The target is a DUF7768 domain-containing protein from Eubacteriales.

Target sequence: MLIYVAHPYNNEEKNKREVEEIIKTLVTNNPEHTFLSPIHTFGFMYDFVENYAQGINMCFNLLSICDRLILCGDWENSKGCKLEKGFAELRGIPTSIYDGGGIIN

Starting antibody Fv, numbered sequentially along each chain: VH: QVQLQQSGPELVKPGASVKISCKASGYTDTESYMNWVKQRPGQGLEWIGRINPKNGKTNYSEKFKGKATLTADKSSSTAYMHLSSLTSVDSAVYFCARDDPDDDLFGGEEYWGQGTSVTVSS VL: DILLTQSPAILSVSPGERVSLSCRASQSVRYGVHWYQQRTNGSPRPLIKYIFELSSGIPSRFSGSGSGTDFTLNINSVESEDIADYFCQQALFTPLTFGAGTKLELK

Folding the sequences together gives this model.
């Protein structure tokens, strides 16, 4: 499966590093799946994008081709993570909360 | 509480200029774009332009090029709009609005100022 | 510039009615559509961002749907406090543009 890993960012290196550790754990336990980080894909554009709707549309296009959404970190207090959760629900993309890297079937 | 506080009402003569201020306070990031919007009585909303307070970069609607000039003072968390060569069609309420970028990749909650009335009288 | 056409221009309702407000874009704006409420002498109040996402403090009787060029704001059961003007906005293309609005009023 192609799995979208959502995490709060706020242009902070600690958030980027947290996602890296989460994905390392997920890959170790689920070698047949591919994990995708929007932070690592688009995070460098945080200060560049002059139109926030453009950035959100890129994230939604990416999520729309994924098989699952995993919500990580303090996602409940992240507007971006909640937007991604809302989009996944609208599109029927299964959503789960990161549980420490268990087996994903 | 996040607030955008605008300067008070302006009553001016044709040909004059005004400078409207918009001060951000609370948890608003001073690096988010500040947008400016015009609303004439009984009419809809017109986007004037925006400024990035981090680098001073601006985008203007073509209708407002030469009319509006946007600036920002990062140290005071205040954005300004200068309107020049005022005529009766410039009589309106002017709003500032910005996103709070929170911990998102892009965008966040949106906040609007209370509006600044500009009246151009002969 | 992207034209947003809102309909109806005026909608008269009684409390408890379900209403739908239309916004049509002259070209695709993907998910870059926001909705605002403006009461008499008030500032625009964000209702919904990115077609479907409720802004903070907005009651769940408000919802949004659509894609591309056709967008809808729904109020499931209108309350008297919902009497206001409603604007859609596209935020994908510069210049940012607003619809002319729908006035929601009491019968």
């Amino acid at each position: 499966m192609l799995i979208y890993v959502a995490h709060p960012y706020n242009n902070e290196e600690k958030n980027k590093r947290e996602v890296e550790e989460i994905i390392k754990t997920l890959v170790t336990n689920n070698p047949e799946h591919t994990f995708l980080s929007p932070i690592h894909t688009f995070g460098f554009m945080y200060d560049f994008v002059e139109n926030y709707a453009q950035g959100i549309n890129m994230c939604f296009n990416l999520l729309s081709i994924c098989d699952r959404l995993i919500l990580c970190g303090d996602w409940e207090n992240s507007k971006g993570c909640k937007l991604e959760k809302g989009f996944a629900e609208l599109r029927g993309i299964p959503t789960s909360i990161y549980d420490g890297g268990g087996i994903i079937n | 509480q996040v607030q955008l506080q605008q300067s008070g009402p302006e009553l001016v003569k044709p040909g004059a200029s005004v400078k409207i201020s918009c001060k951000a306070s609370g948890y608003t990031d001073t690096e988010s774009y500040m947008n400016w919007v015009k609303q004439r009585p009984g009419q809809g909303l017109e986007w004037i332009g925006r400024i990035n307070p981090k680098n001073g970069k601006t985008n203007y609607s073509e209708k407002f090029k030469g009319k509006a000039t946007l600036t920002a003072d990062k140290s005071s968390s205040t954005a300004y709009m200068h309107l020049s060569s005022l005529t009766s069609v410039d009589s309106a309420v002017y709003f500032c609005a910005r996103d709070d970028p929170d911990d998102d990749l892009f965008g966040g909650e949106e906040y609007w100022g209370q509006g600044t009335s500009v009246t151009v009288s002969s | 510039d992207i034209l947003l056409t809102q309909s109806p221009a005026i909608l008269s309702v009684s409390p408890g009615e379900r209403v739908s407000l239309s916004c049509r874009a002259s070209q695709s704006v993907r998910y870059g559509v926001h909705w605002y409420q403006q009461r008499t002498n008030g500032s625009p109040r964000p209702l919904i961002k990115y077609i479907f996402e409720l802004s903070s403090g907005i009651p769940s009787r408000f919802s949004g749907s659509g894609s591309g060029t056709d967008f809808t704001l729904n109020i499931n059961s209108v309350e008297s406090e919902d009497i206001a003007d409603y604007f859609c906005q596209q935020a994908l293309f510069t210049p940012l543009t607003f619809g002319a609005g729908t006035k929601l009023e009491l019968k």

All structures and outcomes here are computed predictions, not lab measurements.

## Variant 1: VL L92F

VL L92F, in CDR-L3, sends computed binding sharply up and becomes the running best. The leucine packs against target Gln54 and makes a backbone hydrogen bond to target Asn51. Phenylalanine keeps both, extends the packing to target Ala53 and Asn57, and adds a backbone bond to Gln54. The broad ring probably covers this helix better, and VH Arg50 and VL Thr94 also gain bonds to target Asn51.

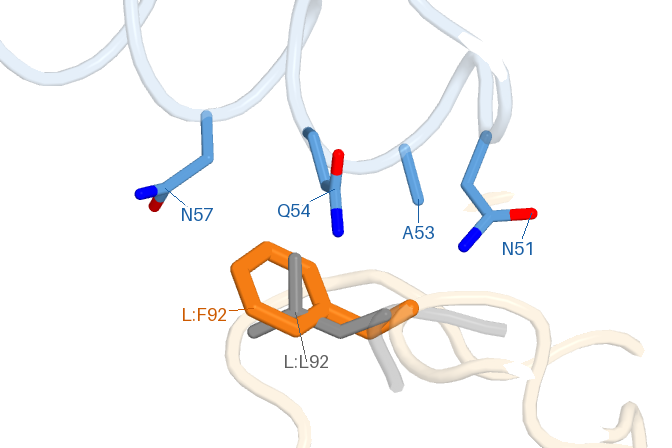
VL L92F with target Asn51, Ala53, Gln54 and Asn57, showing the old side chain in gray, the new in orange and the target in blue. In every panel, a dashed line is a polar contact in that particular model; some don't hold up in repeat predictions, and the text doesn't count them.

## Variant 2: VH L105S

With VH L105S, computed binding holds steady. Serine gives up this CDR-H3 leucine's packing on target Tyr9 and Pro38, so that contact seems dispensable. The mutation is not kept.

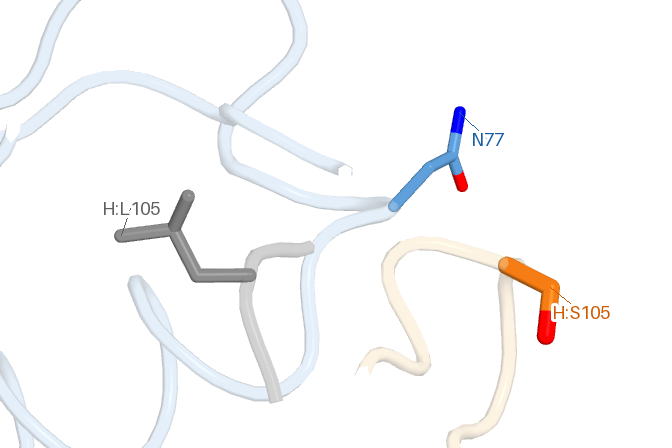
VH L105S near target Asn77, with the old binder superimposed on the new pose.

## Variant 3: VH D103N, VL E53Q/S55A

Computed binding goes up with VH D103N and VL E53Q/S55A, and all three join the running best. In CDR-H3, VH Asn103 trades the aspartate's backbone bond with target Asn10 for bonds to target Tyr9 and Ser78, and packs on target Pro8 and Ser78. In CDR-L2, VL Gln53 retains the glutamate's contact with target Leu83 and adds a hydrogen bond to the backbone of target Lys79. VL Leu54 also bonds to that lysine, while VL Ala55 only grazes it. Neutral amides may suit these spots better than acids, but no mutation can be credited individually.

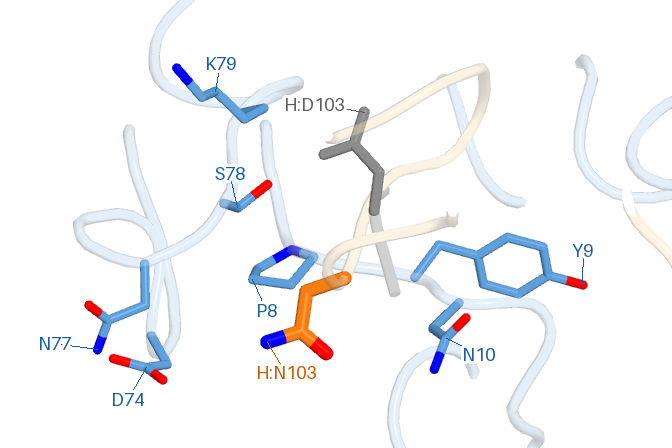
VH D103N with target Pro8, Tyr9, Asn10, Ser78 and Lys79.

## Variant 4: VH S32N

VH S32N leaves computed binding about level and is not kept. Asparagine turns a faint CDR-H1 contact with target Tyr52 into a hydrogen bond, which may merely replace one with water.

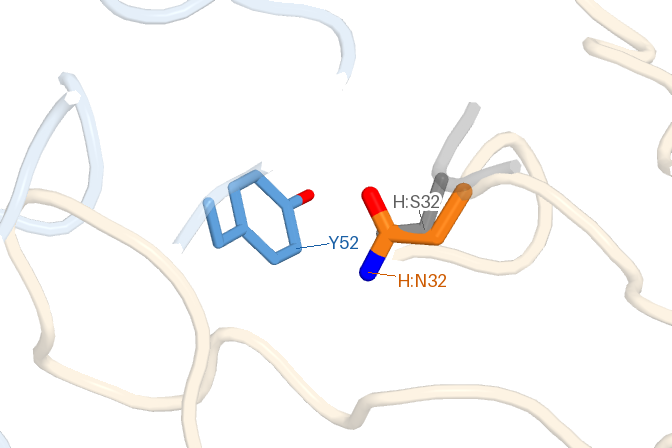
VH S32N beside target Tyr52.

## Variant 5: VL F92G

Computed binding goes down steeply with VL F92G. Glycine loses the ring's packing on target Ala53, Gln54 and Asn57, along with the position's backbone bonds. VH Arg50 and VL Thr94 also release target Asn51, suggesting that the ring steadies the surrounding bonds.

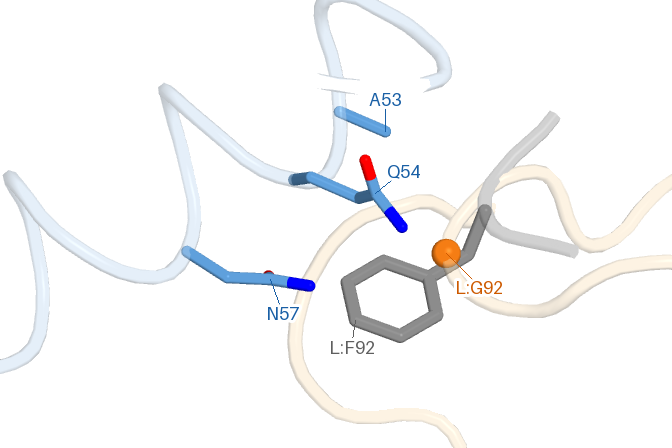
VL F92G with target Ala53, Gln54 and Asn57.

## Variant 6: VH G107M

VH G107M makes no real difference to computed binding and is left behind. The glycine only brushes target Tyr52, whereas methionine packs on target Lys79 and Gly80. However, VH Asn103 loses target Pro8 and Ser78, so the changes in CDR-H3 may cancel.

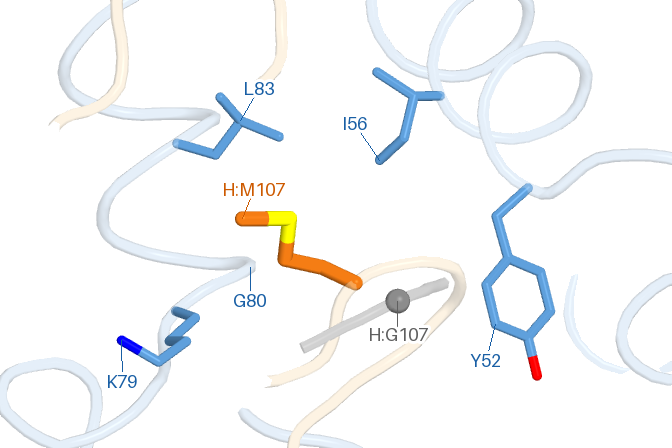
VH G107M with target Tyr52, Ile56, Lys79, Gly80 and Leu83.

## Variant 7: VL Q53W

Under VL Q53W, computed binding goes down. Tryptophan keeps contact with target Leu83 and adds target Lys82, but target Lys79 loses its hydrogen bonds with VL Gln53 and Leu54 and its salt bridge with VH Glu109. Extra bulk seems a poor trade for those polar links.

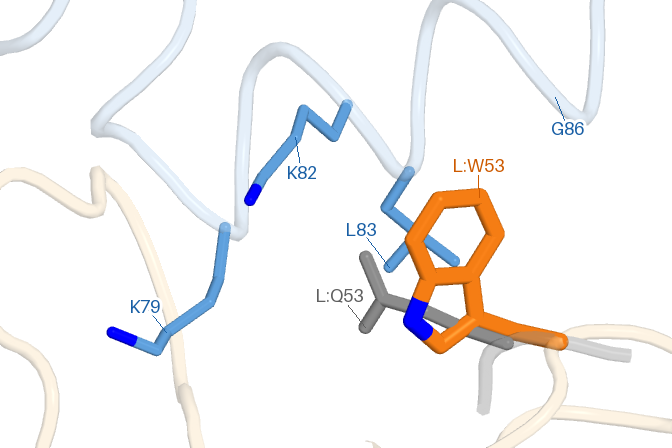
VL Q53W with target Lys79, Lys82, Leu83 and Gly86.

## Variant 8: VH D29G/Y33F, VL Y50T

VH D29G/Y33F with VL Y50T takes computed binding far down. VH Asp29 had little contact to lose, and VH Phe33 packs on target Glu50 as the tyrosine does. The larger change is in CDR-L2, where VL Thr50 holds target Leu83 and gains Phe60 but loses the tyrosine's packing on Ala53 and Ile56. That loss is a plausible cause, though not isolated here.

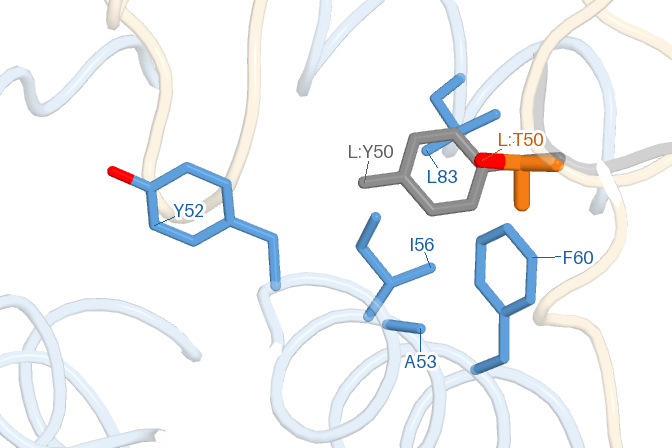
VL Y50T with target Ala53, Ile56, Phe60 and Leu83.

## Variant 9: VH F106Y, VL A91P/F92L

Computed binding plunges with VH F106Y and VL A91P/F92L, and no reliable complex is predicted. In the running best, VH Phe106 fills a largely hydrophobic pocket lined by target Phe42, Met45, Val49, Tyr52, Gly55, Ile56 and Cys59, where a hydroxyl could be costly to bury. The variant also removes the useful VL Phe92 ring and puts a rigid proline beside it, so the cause is unresolved.

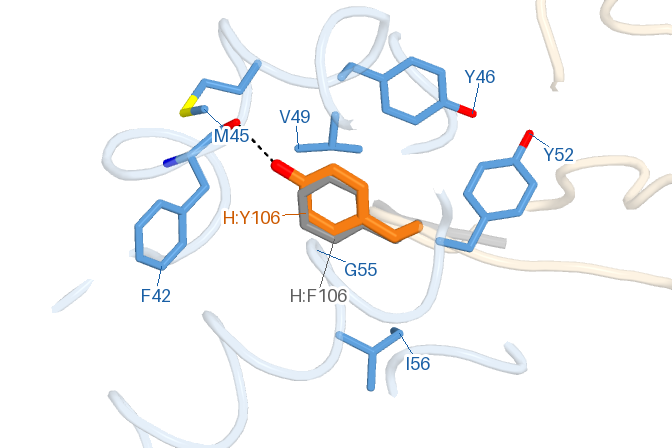
VH F106Y with target Phe42, Met45, Val49, Tyr52 and Ile56.

## Variant 10: VH D102S/F106Y, VL G32T

For VH D102S/F106Y with VL G32T, computed binding is again far down, and the pose is too uncertain to read. VH Asp102 and VL Gly32 make only marginal contacts in the running best. The recurrence of VH F106Y casts suspicion on its hydroxyl, although threonine could also crowd the glycine's spot near target Ala53.

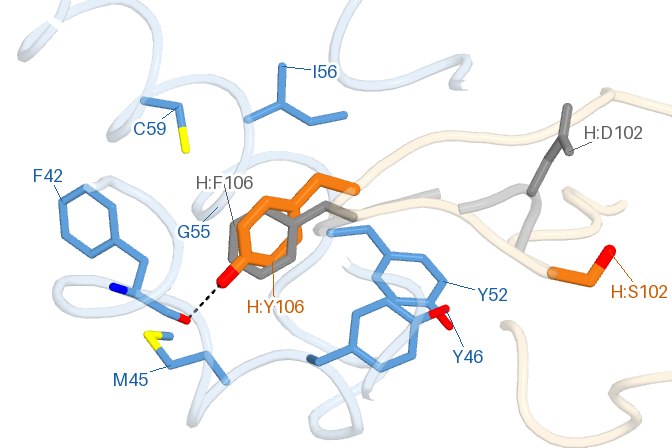
VH F106Y and D102S with target Phe42, Met45, Tyr52, Ile56 and Cys59.

## Variant 11: VH S32V/D104L, VL Y50H

Together, VH S32V/D104L and VL Y50H bring computed binding down. VH Asp104 hydrogen-bonds to target Asn10, Ser78 and the backbone of Lys79 and Gly80, at a helix start where a negative charge is generally welcome. Leucine there only packs on Gly80. VL His50 keeps target Ile56 and Leu83 but loses Ala53, while VH Val32 remains peripheral. Either loss could contribute.

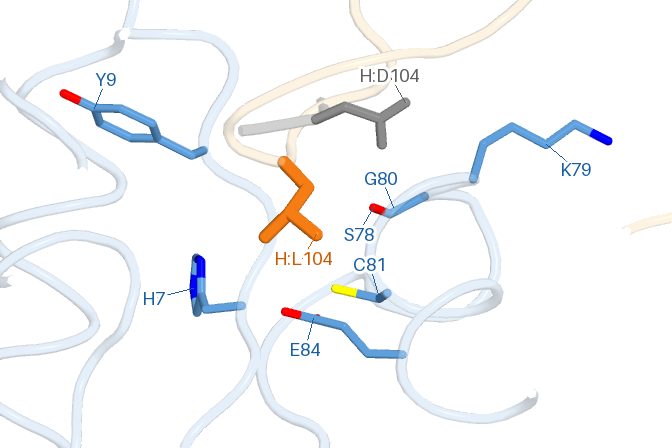
VH D104L with target Tyr9, Ser78, Lys79, Gly80 and Cys81.

## Variant 12: VL F92V

VL F92V drives computed binding sharply down. Valine preserves the backbone bond to target Asn51 but none of the packing on target Ala53, Gln54 and Asn57. Like glycine and the original leucine, it appears too small to cover that surface.

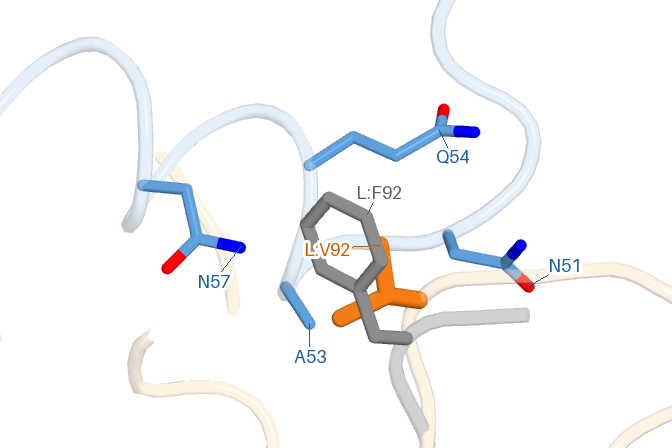
VL F92V with target Asn51, Ala53, Gln54 and Asn57.

## Variant 13: VL Y50L

Computed binding goes a long way down with VL Y50L. Leucine touches the same target residues as tyrosine, Ala53, Ile56 and Leu83, so these contacts do not explain the drop. VL Leu54 does lose its bond to target Lys79, as in variants 8 and 11, hinting that the tyrosine helps position CDR-L2.

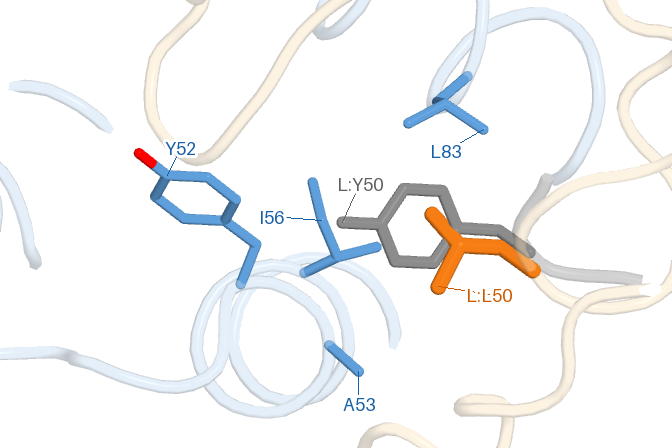
VL Y50L with target Tyr52, Ala53, Ile56 and Leu83.

## Variant 14: VL Y31I/Y50V/L96I

With VL Y31I/Y50V/L96I, computed binding falls heavily and no dependable pose emerges. In the running best, VL Tyr31 in CDR-L1 packs on target Phe60 and Phe87 and hydrogen-bonds to target Arg91, which an isoleucine side chain cannot do. VL Tyr50 is replaced too, while VL Leu96 had little contact. Losing both rings is the likeliest explanation.

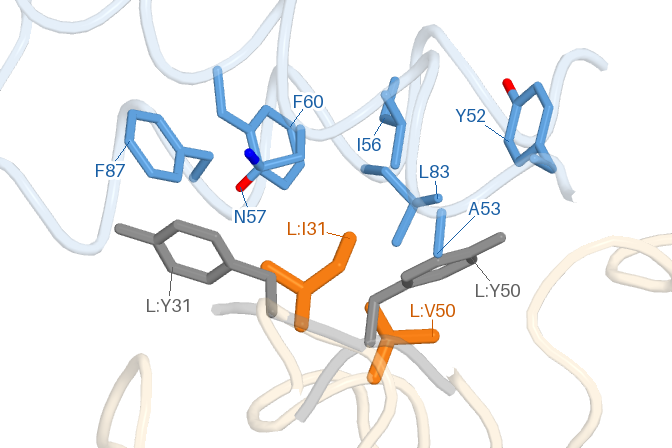
VL Y31I/Y50V with target Ala53, Ile56, Phe60, Leu83 and Phe87.

## Variant 15: VL F52T

VL F52T pushes computed binding far down. This CDR-L2 phenylalanine lies across target Phe60, Leu83, Gly86, Phe87 and Leu90, whereas threonine makes no lasting contact. A small polar side chain presumably leaves that hydrophobic patch uncovered.

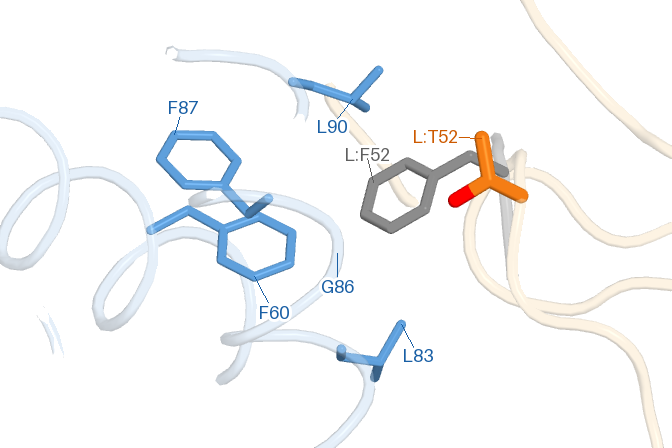
VL F52T with target Phe60, Leu83, Gly86, Phe87 and Leu90.

## Variant 16: VH K54N

Computed binding is essentially unchanged by VH K54N, which is not kept. Asparagine loses the CDR-H2 lysine's salt bridge to target Asp47, so that pairing seems to add little.

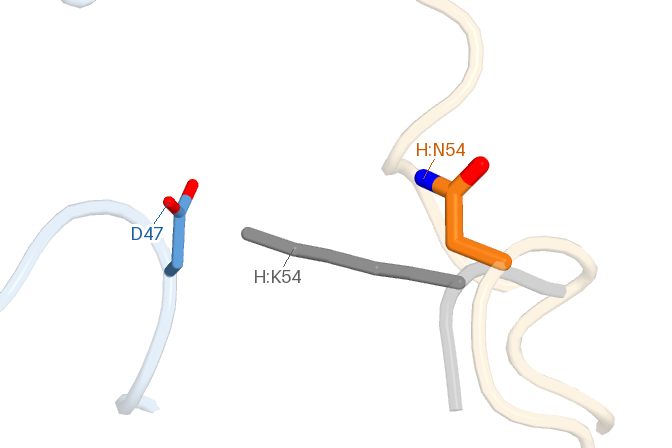
VH K54N near target Asp47.

## Variant 17: VL Y50D

VL Y50D sends computed binding steeply down, leaving no trustworthy pose. A short, charged side chain is probably a poor substitute for a ring resting on nonpolar target Ala53, Ile56 and Leu83.

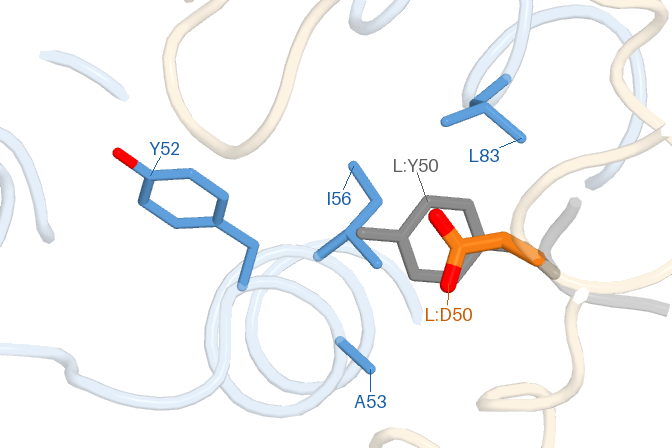
VL Y50D with target Tyr52, Ala53, Ile56 and Leu83.

## Variant 18: VH N103G, VL F92L/F93S

Computed binding goes sharply down with VH N103G and VL F92L/F93S. VH Gly103 loses target Pro8, Tyr9 and Ser78, making only a backbone bond with Asn10. VL Leu92 retains just its bond to target Asn51, and VL Ser93, like the phenylalanine, hardly touches the target. Reversing variant 1 could explain much of the drop, though the other mutations may contribute.

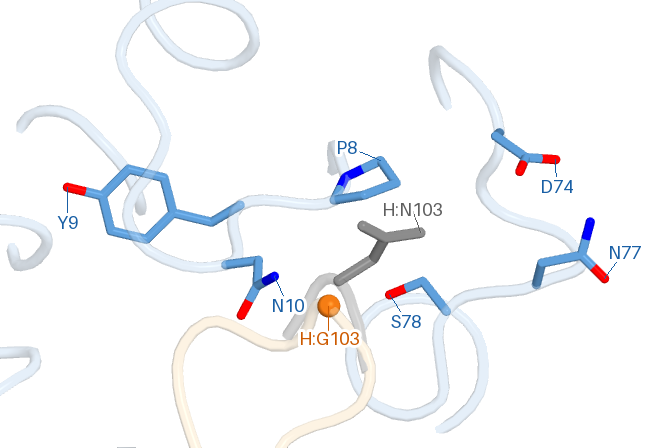
VH N103G with target Pro8, Tyr9, Asn10 and Ser78.

## Overall best

The best design is variant 3, carrying VH D103N and VL E53Q/S55A/L92F. Its computed binding is far above the start, and its interface is confidently predicted.

Final sequence: VH: QVQLQQSGPELVKPGASVKISCKASGYTDTESYMNWVKQRPGQGLEWIGRINPKNGKTNYSEKFKGKATLTADKSSSTAYMHLSSLTSVDSAVYFCARDDPDNDLFGGEEYWGQGTSVTVSS VL: DILLTQSPAILSVSPGERVSLSCRASQSVRYGVHWYQQRTNGSPRPLIKYIFQLASGIPSRFSGSGSGTDFTLNINSVESEDIADYFCQQAFFTPLTFGAGTKLELK

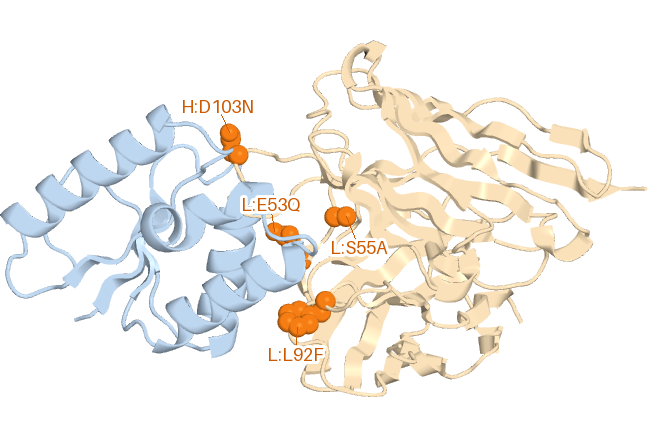
The final complex, with the target in pale blue, the binder in pale orange and the changed side chains as orange spheres.

## What the target wants

The predictions favor aromatic side chains against the target's helices: VL Phe92 over target Ala53, Gln54 and Asn57, VL Tyr50 on target Ile56 and Leu83, and VL Phe52 on the patch around target Phe87. Smaller replacements at each lower computed binding. VH Phe106 in its hydrophobic pocket and VL Tyr31 beside target Arg91 also look important, though neither is mutated alone.

Around target Ser78 to Gly80, the predictions favor hydrogen-bonding side chains: VL Gln53 and, on evidence from combined mutations only, VH Asn103 and Asp104. VH Arg50 and Lys57 form salt bridges with target Glu50 but are untested. VH positions 32, 54, 105 and 107 tolerate the single mutations tried, without gain.

The changes the predictions argue against are shrinking the aromatic anchors, putting an acid at VL 50, swapping VL Gln53 for a bulky ring and, more tentatively, adding a hydroxyl at VH 106.